Q: The target is the glucose-family IIA component of the PTS system from Enterococcus, possibly one domain of it: MFNKLFKKKVPVYQPVSGKVVSLQEVADEVFSSEMMGIGFAVQPDSSEIVSPINGTIDSVFPTKHALTIKGDKGLEILIHIGTDTVELNGEGFDIAVKAGDKVTAQQKLGTVDFDSIKAAGKGTDVMVIFPSLDKAEKEKFDLSNQSDVVVEL
The starting binder is a 92-residue minibinder: GLNIDIPKYNLDKEEVKKRLKELGLNFTGENPMQEFIEAKKTIKKLSIDDLKIAIGLLEVLMATEIIPKADVRYLIGKAIIEAKKKIIKANQ

Modelled complex:
Amino acid sequence: MFNKLFKKKVPVYQPVSGKVVSLQEVADEVFSSEMMGIGFAVQPDSSEIVSPINGTIDSVFPTKHALTIKGDKGLEILIHIGTDTVELNGEGFDIAVKAGDKVTAQQKLGTVDFDSIKAAGKGTDVMVIFPSLDKAEKEKFDLSNQSDVVVEL
Amino acid sequence: GLNIDIPKYNLDKEEVKKRLKELGLNFTGENPMQEFIEAKKTIKKLSIDDLKIAIGLLEVLMATEIIPKADVRYLIGKAIIEAKKKIIKANQ
């Protein structure tokens, strides 16, 4: 009867340690203009990539710079690591998950050599994109960096 | 920025793909990276008028659920941005 009192929101964690910023700060117009959906980015200060949500790996891009995760309530996310990093052909990416793998929030997905990415002249921002989320929901994003949870959906 | 006068199309999926292919743009999703690499080469060669047509057609592909895979949608978005940048540069 009181399902709304027990309806749990889904916490979405930052995928890497670092400073959480708006997509407008990303130097890739496909992301900063929200063509792929609303979301946030992290300016990384460590190499470890973790899952932002509980869910199932939907796809890992062949070049390992991006992956998608399906979570609860039909939530879908895209994690895109760096800018123009598709051009690196997997160089610097050690992603240990594959399509179909079950993951939990904050579970390690792999590591990324961000120094190598910088040396190749690429941006290092890590984006979390919500392709199906209503654009009004970006008002809920907490970019203060006071918590590893950026949004509860 | 990206304030360019782009045609708006109300066409079905097959007509959009056909017209894009006539411009040398092929986004089937079968090999997304190769398709994007070829799209960049084509964008360098297209006239400004054809780029505006291409952008309008690509926006239809991107705005619908014709292509469900996020990697293909991202690369279509990149092609749109590449085409818009060429138009903007030509107007400077």
């Amino acid at each position: 009867m009181f399902n709304k009192l027990f309806k749990k929101k889904v916490p979405v964690y930052q995928p890497v340690s670092g400073k959480v910023v708006s997509l407008q700060e990303v130097a890739d117009e496909v992301f900063s203009s929200e063509m792929m959906g609303i979301g946030f980015a992290v300016q990384p200060d460590s190499s470890e990539i973790v899952s932002p949500i509980n869910g199932t790996i939907d796809s890992v891009f062949p070049t390992k710079h991006a992956l998608t995760i399906k979570g609860d309530k039909g939530l879908e996310i895209l994690i895109h690591i760096g800018t123009d990093t598709v051009e690196l052909n997997g160089e610097g990416f050690d992603i240990a998950v594959k399509a179909g793998d079950k993951v939990t929030a904050q579970q390690k997905l792999g590591t990324v050599d961000f120094d190598s990415i910088k040396a190749a002249g690429k941006g290092t921002d890590v984006m979390v994109i919500f392709p199906s989320l209503d654009k009004a929901e970006k008002e809920k994003f907490d970019l203060s960096n006071q918590s590893d949870v950026v949004v509860e959906l | 920025g990206l304030n360019i006068d782009i045609p708006k199309y109300n066409l079905d999926k097959e007509e959009v793909k056909k017209r894009l292919k006539e411009l040398g743009l092929n986004f089937t999703g079968e090999n997304p990276m190769q398709e994007f690499i070829e799209a960049k080469k084509t964008i360098k060669k297209l006239s400004i008028d054809d780029l505006k047509i291409a952008i309008g057609l690509l926006e239809v592909l991107m705005a619908t659920e014709i292509i469900p895979k996020a990697d293909v949608r991202y690369l279509i978005g990149k092609a749109i941005i590449e085409a818009k940048k060429k138009i903007i540069k030509a107007n400077q």
Where on the target does the binder sit, and what holds it there?

A: The target belongs to a phosphate relay that drives bacterial sugar uptake. The binder covers a largely greasy patch, made of Val30, Phe31, Met35, Met36, Phe61 and Leu78, with acidic residues Asp28, Glu29, Asp58 and Asp84 around it. Most of the binder's contacts come from its helix 4. There, Tyr74 hydrogen-bonds to target Asp28 and lies over Val30, Phe31 and Met36, Ile80 and Ile81 reach Met35, and Lys78 and Lys85 pair with Asp84 and Glu29. Arg73 rests on Met36 and Asp71 on Phe61, while Met62 on helix 3 adds another contact to Met35. Everything said here about structures and effects is computed by a structural model: likely, but not verified by experiment.

Q: The first mutant changes proline 68 to lysine, in the loop before helix 4, and glutamate 82 to valine, on helix 4. What happens?

A: This pair is expected to help, and both substitutions enter the template. Pro68 has no steady contact with the target, whereas Lys68 lies against Asp58. Position 82 touches nothing steadily before or after. The neighbouring Ile67 also gains a contact with target Leu78. A positive side chain beside an acidic one is a plausible reason for the gain, though the two substitutions are not separated.

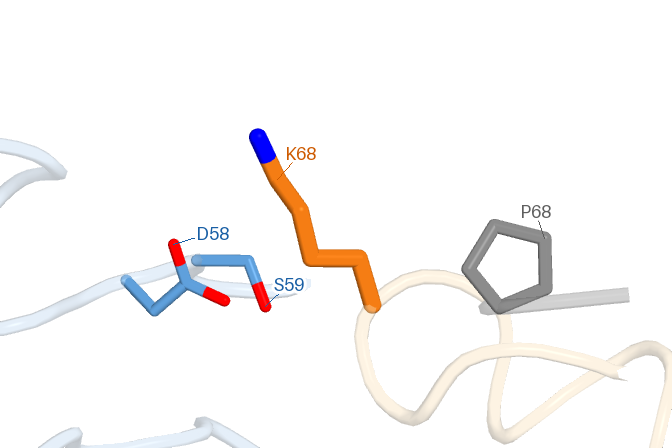
Proline 68 to lysine, with the old binder laid onto the new pose: the old side chain is gray, the new one orange, and target residues Asp58 and Ser59 are blue. Here and below, any dashes link polar atoms that lie close in one sampled model; the text follows the consensus of the predictions, so the two can differ.

Q: Next, lysine 68 to glutamate, together with isoleucine 81 to threonine on helix 4?

A: The mutant is expected to hurt badly, so the template keeps Lys68 and Ile81. Glu68 still lies by Asp58, but now as a like charge, even though it finds a salt bridge with target Lys70. Thr81 makes only marginal contact with Glu29, Val30 and Met35, which Ile81 covers well. Ile67 loses Leu78, while Lys78 gains a salt bridge with Asp84. Charge repulsion at one position and lost greasy surface at the other probably both matter, in unknown shares.

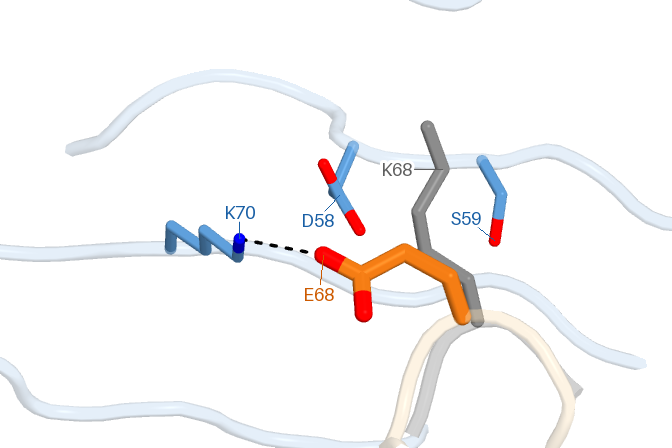
Lysine 68 to glutamate, shown with target residues Asp58, Ser59 and Lys70.

Q: What about lysine 78 to serine with isoleucine 81 to alanine, both on helix 4?

A: A large loss is expected, and neither substitution is kept. In the template, Lys78 lies along Val30, and Ile81 covers Glu29, Val30 and Met35. For the mutant, the model does not settle on a reliable placement, so there are no new contacts to compare. Both replacements are shorter, and serine also lacks lysine's charge, so a weaker hold on this patch is a reasonable inference.

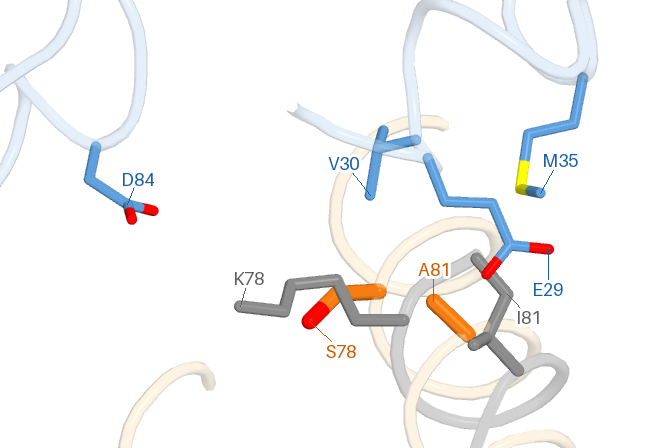
Isoleucine 81 to alanine and lysine 78 to serine, shown with target residues Glu29, Val30, Met35 and Asp84.

Q: Now the aromatic side chains: alanine 70 to phenylalanine, at the start of helix 4, and tyrosine 74 to tryptophan, one turn further on?

A: This mutant, too, is expected to hurt badly, and the template stands. Phe70 touches more than Ala70 does, reaching Met36, Phe61, Ala66 and Leu78 instead of Leu78 alone. Trp74, however, loses the hydrogen bond to Asp28 and the contacts with Val30 and Met36, keeping Phe31 and adding Val86. Ile67 and Ile80 also lose their contacts with Leu78 and Met35. The extra contact at 70 evidently does not make up for the rest, but the pair cannot say which substitution costs more.

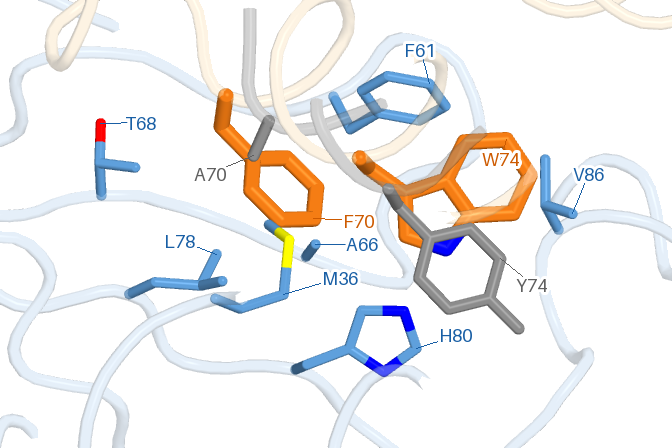
Tyrosine 74 to tryptophan and alanine 70 to phenylalanine, shown with target residues Met36, Phe61, Ala66, Thr68, Leu78, His80 and Val86.

Q: Arginine 73 to glutamate and glycine 77 to proline, again both on helix 4?

A: The prediction is a large loss, and both original residues stay. Arg73 rests on Met36, which Glu73 only grazes. Pro77 actually touches Val30 and Met35 more than Gly77 does, yet the whole binder shifts, and Met62 and Ile67 lose contacts with Met35, Leu78 and Pro131. Proline fits poorly inside a helix, which may explain the shift, though the glutamate could contribute.

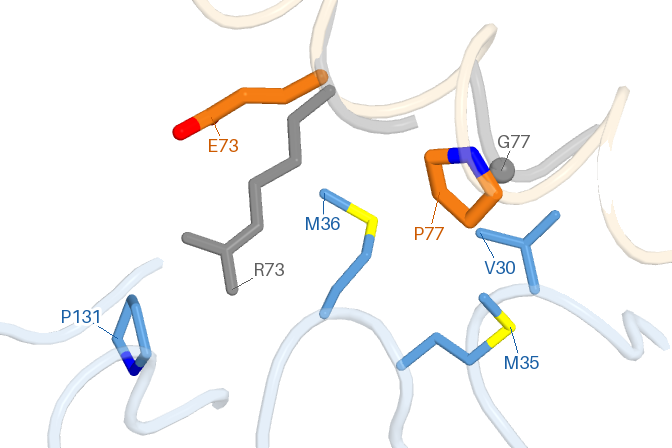
Glycine 77 to proline and arginine 73 to glutamate, shown with target residues Val30, Met35, Met36 and Pro131.

Q: Suppose lysine 68 becomes alanine and alanine 70 becomes serine?

A: Little change is expected either way, and the template is left as it was. Ala68 has only slight contact with Asp58 and its surroundings, where Lys68 lies firmly against that aspartate. Ser70 keeps Leu78 and adds Phe61. Elsewhere, Met62 gains Met36 while Ile67 loses Leu78. These small gains and losses may simply cancel.

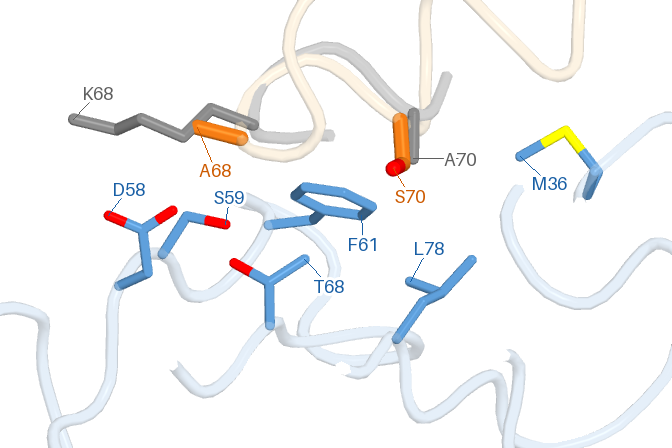
Alanine 70 to serine and lysine 68 to alanine, shown with target residues Met36, Asp58, Ser59, Phe61, Thr68 and Leu78.

Q: And arginine 73 to lysine with lysine 84 to glutamine, both on helix 4?

A: This mutant is expected to help, so Lys73 and Gln84 join the template. Lys73 keeps both the positive charge and the contact with Met36. Position 84 has no steady contact with the target before or after. The one new contact is Lys68 against Ser59. The contacts do not really account for the gain, nor show which substitution brings it.

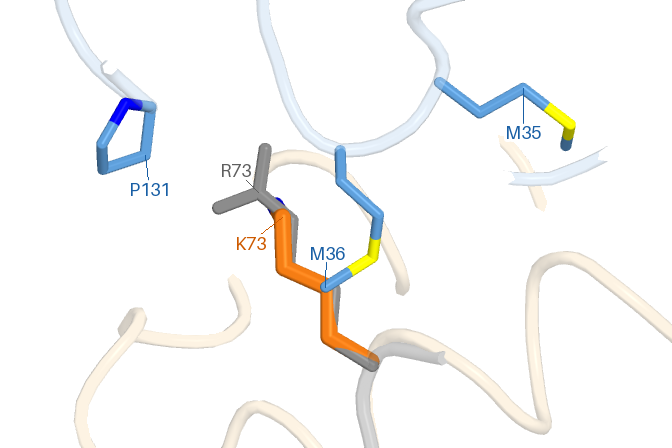
Arginine 73 to lysine, shown with target residues Met35, Met36 and Pro131.

Q: From that template, lysine 73 to tyrosine and isoleucine 81 to alanine?

A: Expect this one to hurt badly; the template keeps Lys73 and Ile81. Tyr73 still rests on Met36, but Ala81 only skims Glu29 and no longer reaches Met35. The binder also shifts, costing Met62 its contact with Met35 and Ile67 its contacts with Leu78 and Pro131. Alanine's small size fits the loss at 81, but tyrosine's part in the shift is unresolved.

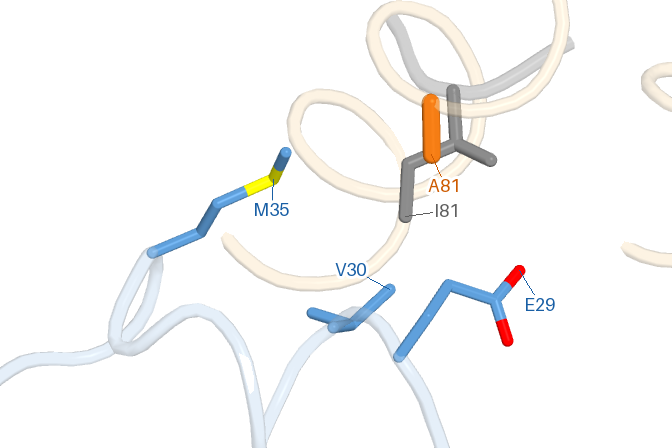
Isoleucine 81 to alanine, shown with target residues Glu29, Val30 and Met35.

Q: Isoleucine 67 to alanine, in the loop, with tyrosine 74 to leucine?

A: A large loss is predicted, and neither substitution is carried forward. Ile67 fills in against Thr68, Leu78 and Pro131, while Ala67 has no steady contact at all. Leu74 still touches Phe31 and Met36 but gives up Val30 and the hydrogen bond to Asp28. Lys68 also loses Asp58 and Ser59, although Lys78 gains a salt bridge with Asp28. Leucine is greasy but cannot hydrogen-bond through its side chain, which probably accounts for part of the damage.

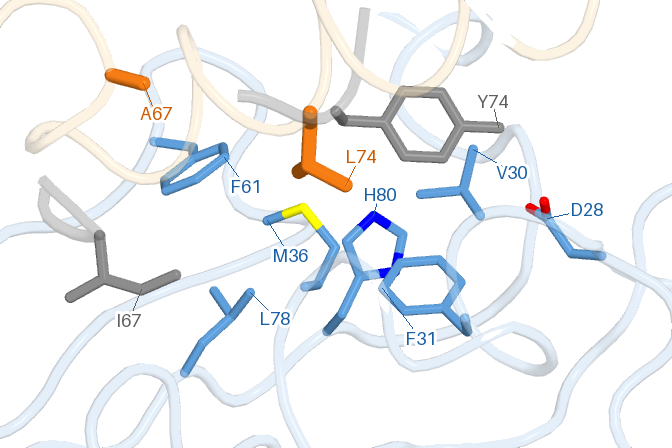
Tyrosine 74 to leucine and isoleucine 67 to alanine, shown with target residues Asp28, Val30, Phe31, Met36, Phe61, Leu78 and His80.

Q: Glycine 77 to serine and lysine 85 to leucine, towards the far end of helix 4?

A: The mutant is expected to hurt badly, and the template does not change. Gly77 lies close to Val30 and Met35 with only slight contact, and Lys85 forms a salt bridge with Glu29. The model finds no dependable placement for the mutant. Leucine has no charge to offer Glu29, a likely cost, but the effect of the serine cannot be separated from it.

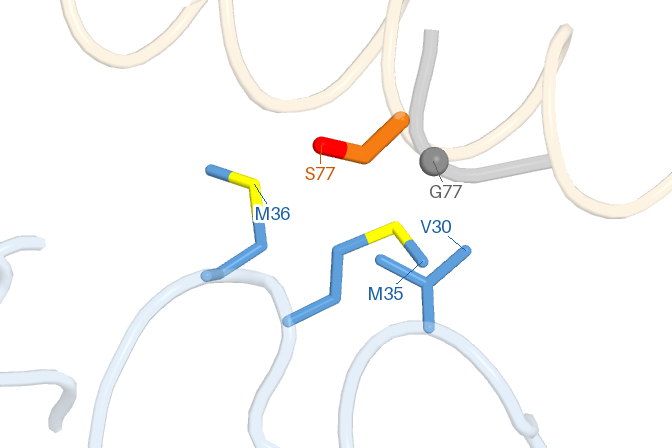
Glycine 77 to serine, shown with target residues Val30, Met35 and Met36.

Q: Methionine 62 to arginine on helix 3, and glutamate 65 to threonine in the loop that follows?

A: This pair is expected to help, and the template now carries Arg62 and Thr65. Arg62 keeps the contact Met62 has with Met35 and adds a hydrogen bond to that residue's backbone. Position 65 has no steady contact in either version. The added hydrogen bond is the likeliest reason, though Thr65 cannot be ruled out.

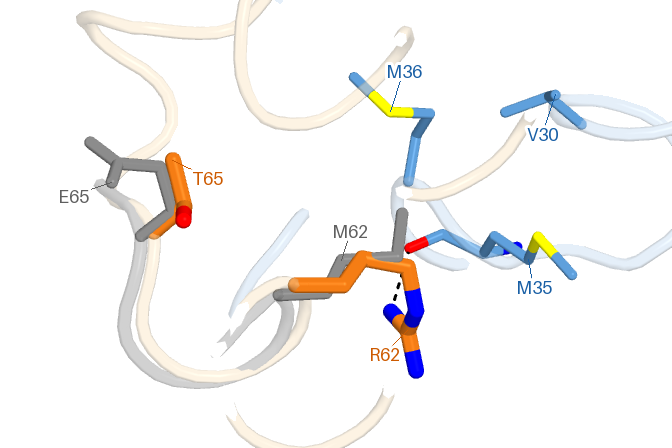
Methionine 62 to arginine and glutamate 65 to threonine, shown with target residues Val30, Met35 and Met36.

Q: Then tyrosine 74 to lysine with lysine 85 to isoleucine?

A: Here the model expects a large loss, so Tyr74 and Lys85 remain. Tyr74 hydrogen-bonds to Asp28 and covers Val30, Phe31 and Met36; Lys85 pairs with Glu29. No trustworthy placement emerges for the mutant. Lysine lacks tyrosine's aromatic ring, and isoleucine lacks lysine's charge, so each substitution plausibly removes something useful.

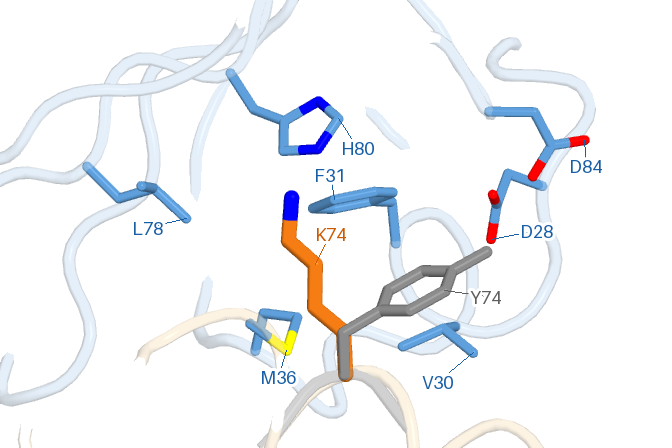
Tyrosine 74 to lysine, with the mutant laid onto the earlier design's pose, shown with target residues Asp28, Val30, Phe31, Met36, Leu78, His80 and Asp84.

Q: Lysine 68 to glutamine and isoleucine 81 to aspartate?

A: It is expected to hurt badly, and the template stays put. Gln68 still manages well on contacts, with hydrogen bonds to Asp58 and Glu76 in place of lysine's salt bridge with Asp58. Asp81 instead sets a negative charge near Glu29 and loses Ile81's greasy contacts. Ile80 lets go of Met35, and Lys85 loses its salt bridge with Glu29, despite new polar contacts from Tyr74 and Lys78. An acid in this greasy, Glu29-lined spot is the more likely culprit, though the pair leaves that unproven.

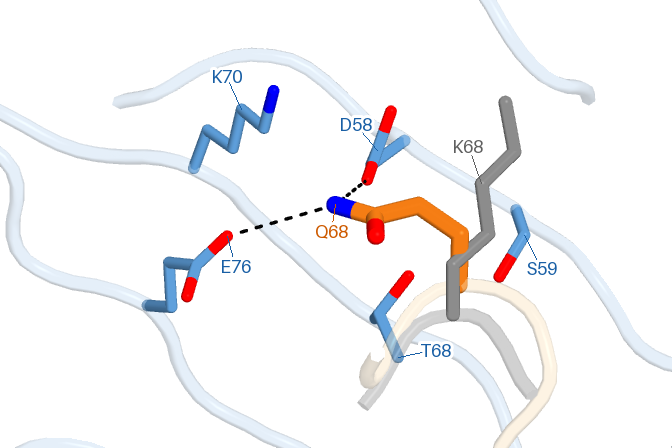
Lysine 68 to glutamine, shown with target residues Asp58, Ser59, Thr68, Lys70 and Glu76.

Q: Arginine 62 to tyrosine, with aspartate 71 to asparagine near the start of helix 4?

A: A large loss is expected, and both template residues stay. Yet Tyr62 touches both Met35 and Met36 and hydrogen-bonds to the backbone of each, and Asn71 rests on Phe61 just as Asp71 does. The only listed loss is Lys68's contact with Ser59. The contacts do not explain so large an effect.

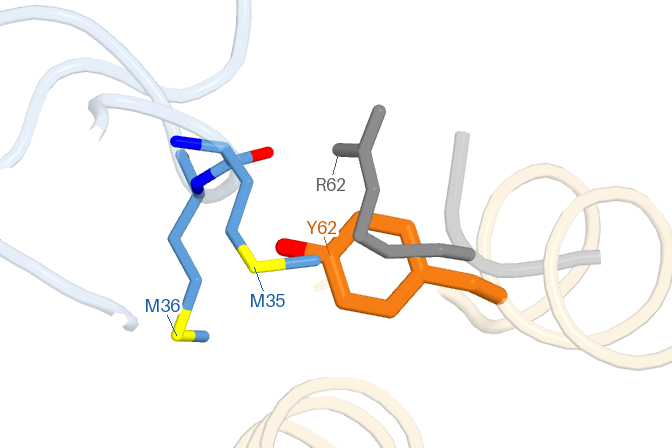
Arginine 62 to tyrosine, shown with target residues Met35 and Met36.

Q: Alanine 70 to glutamine and lysine 85 to methionine?

A: This mutant is expected to hurt badly and is not adopted. Gln70 keeps Ala70's contacts with Phe61 and Leu78, but Met85 has no steady contact where Lys85 pairs with Glu29. The binder shifts as well, and Lys68, Tyr74 and Ile80 lose their contacts with Asp58, Met36 and Met35 respectively. Losing the charge at 85 is a probable part of the cost, while the cause of the shift stays open.

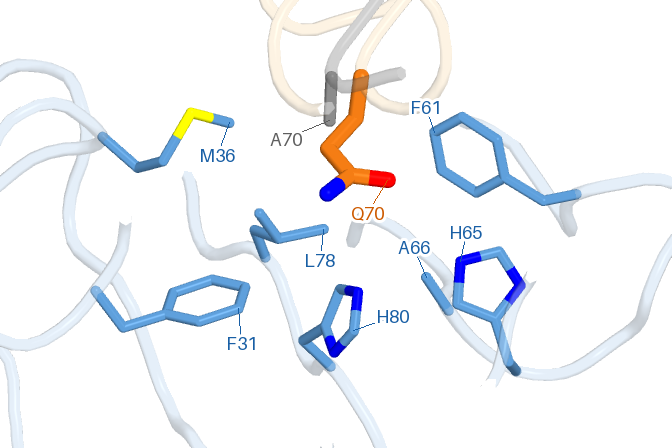
Alanine 70 to glutamine, shown with target residues Phe31, Met36, Phe61, His65, Ala66, Leu78 and His80.

Q: Isoleucine 67 to phenylalanine and alanine 70 to isoleucine, two larger greasy side chains?

A: The pair is expected to hurt, plainly but less severely than many others, and the template is unchanged. Phe67 keeps Thr68, Glu76, Leu78 and Pro131 and adds Ile77; Ile70 adds Met36 to Phe61 and Leu78. In exchange, Lys68 loses its contacts with Asp58 and Ser59, and Ile81 loses Val30. The added bulk may disturb these neighbours.

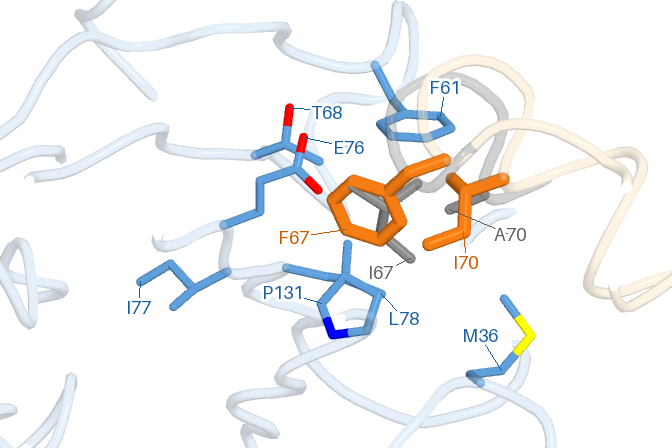
Isoleucine 67 to phenylalanine and alanine 70 to isoleucine, shown with target residues Met36, Phe61, Thr68, Glu76, Ile77, Leu78 and Pro131.

Q: Lastly, lysine 73 to tryptophan and isoleucine 81 to valine?

A: The expected effect is a large loss, and the template holds. Trp73 keeps Met36 and gains Pro131, but Val81 keeps only Glu29, losing Val30 and Met35. Ile67, Lys68 and Ile80 also lose contacts with Leu78, Ser59 and Met35, while Tyr74 and Lys78 gain polar contacts with Asp84. Valine is slightly smaller than isoleucine, which may explain its shorter reach; the tryptophan's share is unknown.

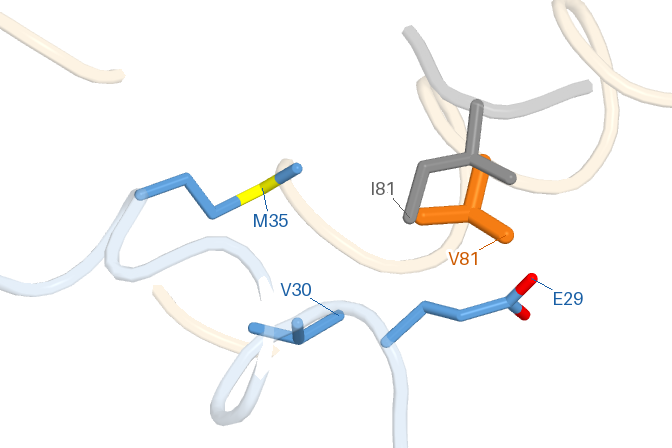
Isoleucine 81 to valine, shown with target residues Glu29, Val30 and Met35.

Q: Which design comes out best, and how does it differ from the start?

A: It is the template as it stands after arginine 62 and threonine 65 enter. It also carries Lys68, Lys73, Val82 and Gln84, and it is predicted to be far better than the starting design.
The final sequence is: GLNIDIPKYNLDKEEVKKRLKELGLNFTGENPMQEFIEAKKTIKKLSIDDLKIAIGLLEVLRATTIIKKADVKYLIGKAIIVAQKKIIKANQ

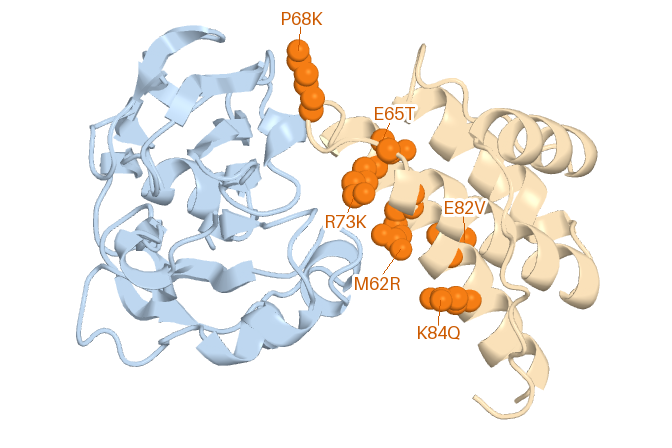
The whole final complex, with the target in pale blue, the binder in pale orange, and the side chains that differ from the start as orange spheres.

Q: So what does this target want from a binder?

A: The predictions favor a helix that sets greasy side chains on the Val30, Phe31 and Met35 patch and positive ones beside the surrounding acids. Position 81 wants isoleucine: threonine, alanine, aspartate and valine all appear in mutants expected to hurt badly, though always with a partner. Position 74 wants tyrosine, which combines an aromatic face with a hydrogen bond to Asp28; tryptophan, leucine and lysine all fare badly, again in pairs. Position 85 favors lysine opposite Glu29, since every mutant with an uncharged, greasy replacement there is expected to lose heavily.

In the loop, isoleucine suits position 67 better than alanine or phenylalanine appear to. Lysine at 68 suits Asp58, and glutamate is a poor choice, but alanine in a near-neutral mutant suggests that the lysine is not essential. Position 70 is best kept small: serine is tolerated, while the mutants with larger side chains lose. Position 73 favors lysine, with glutamate, tyrosine and tryptophan all in losing pairs, and position 62 favors arginine, which can reach the backbone of Met35. Glycine 77 is best left alone, above all not made proline.

The main things to avoid are negative charge near Asp58 or Glu29, smaller side chains at 81, and the assumption that more contact means a better design. Several mutants gain contacts and are still expected to hurt. Because every mutant pairs two substitutions, the lessons for single positions remain inferences.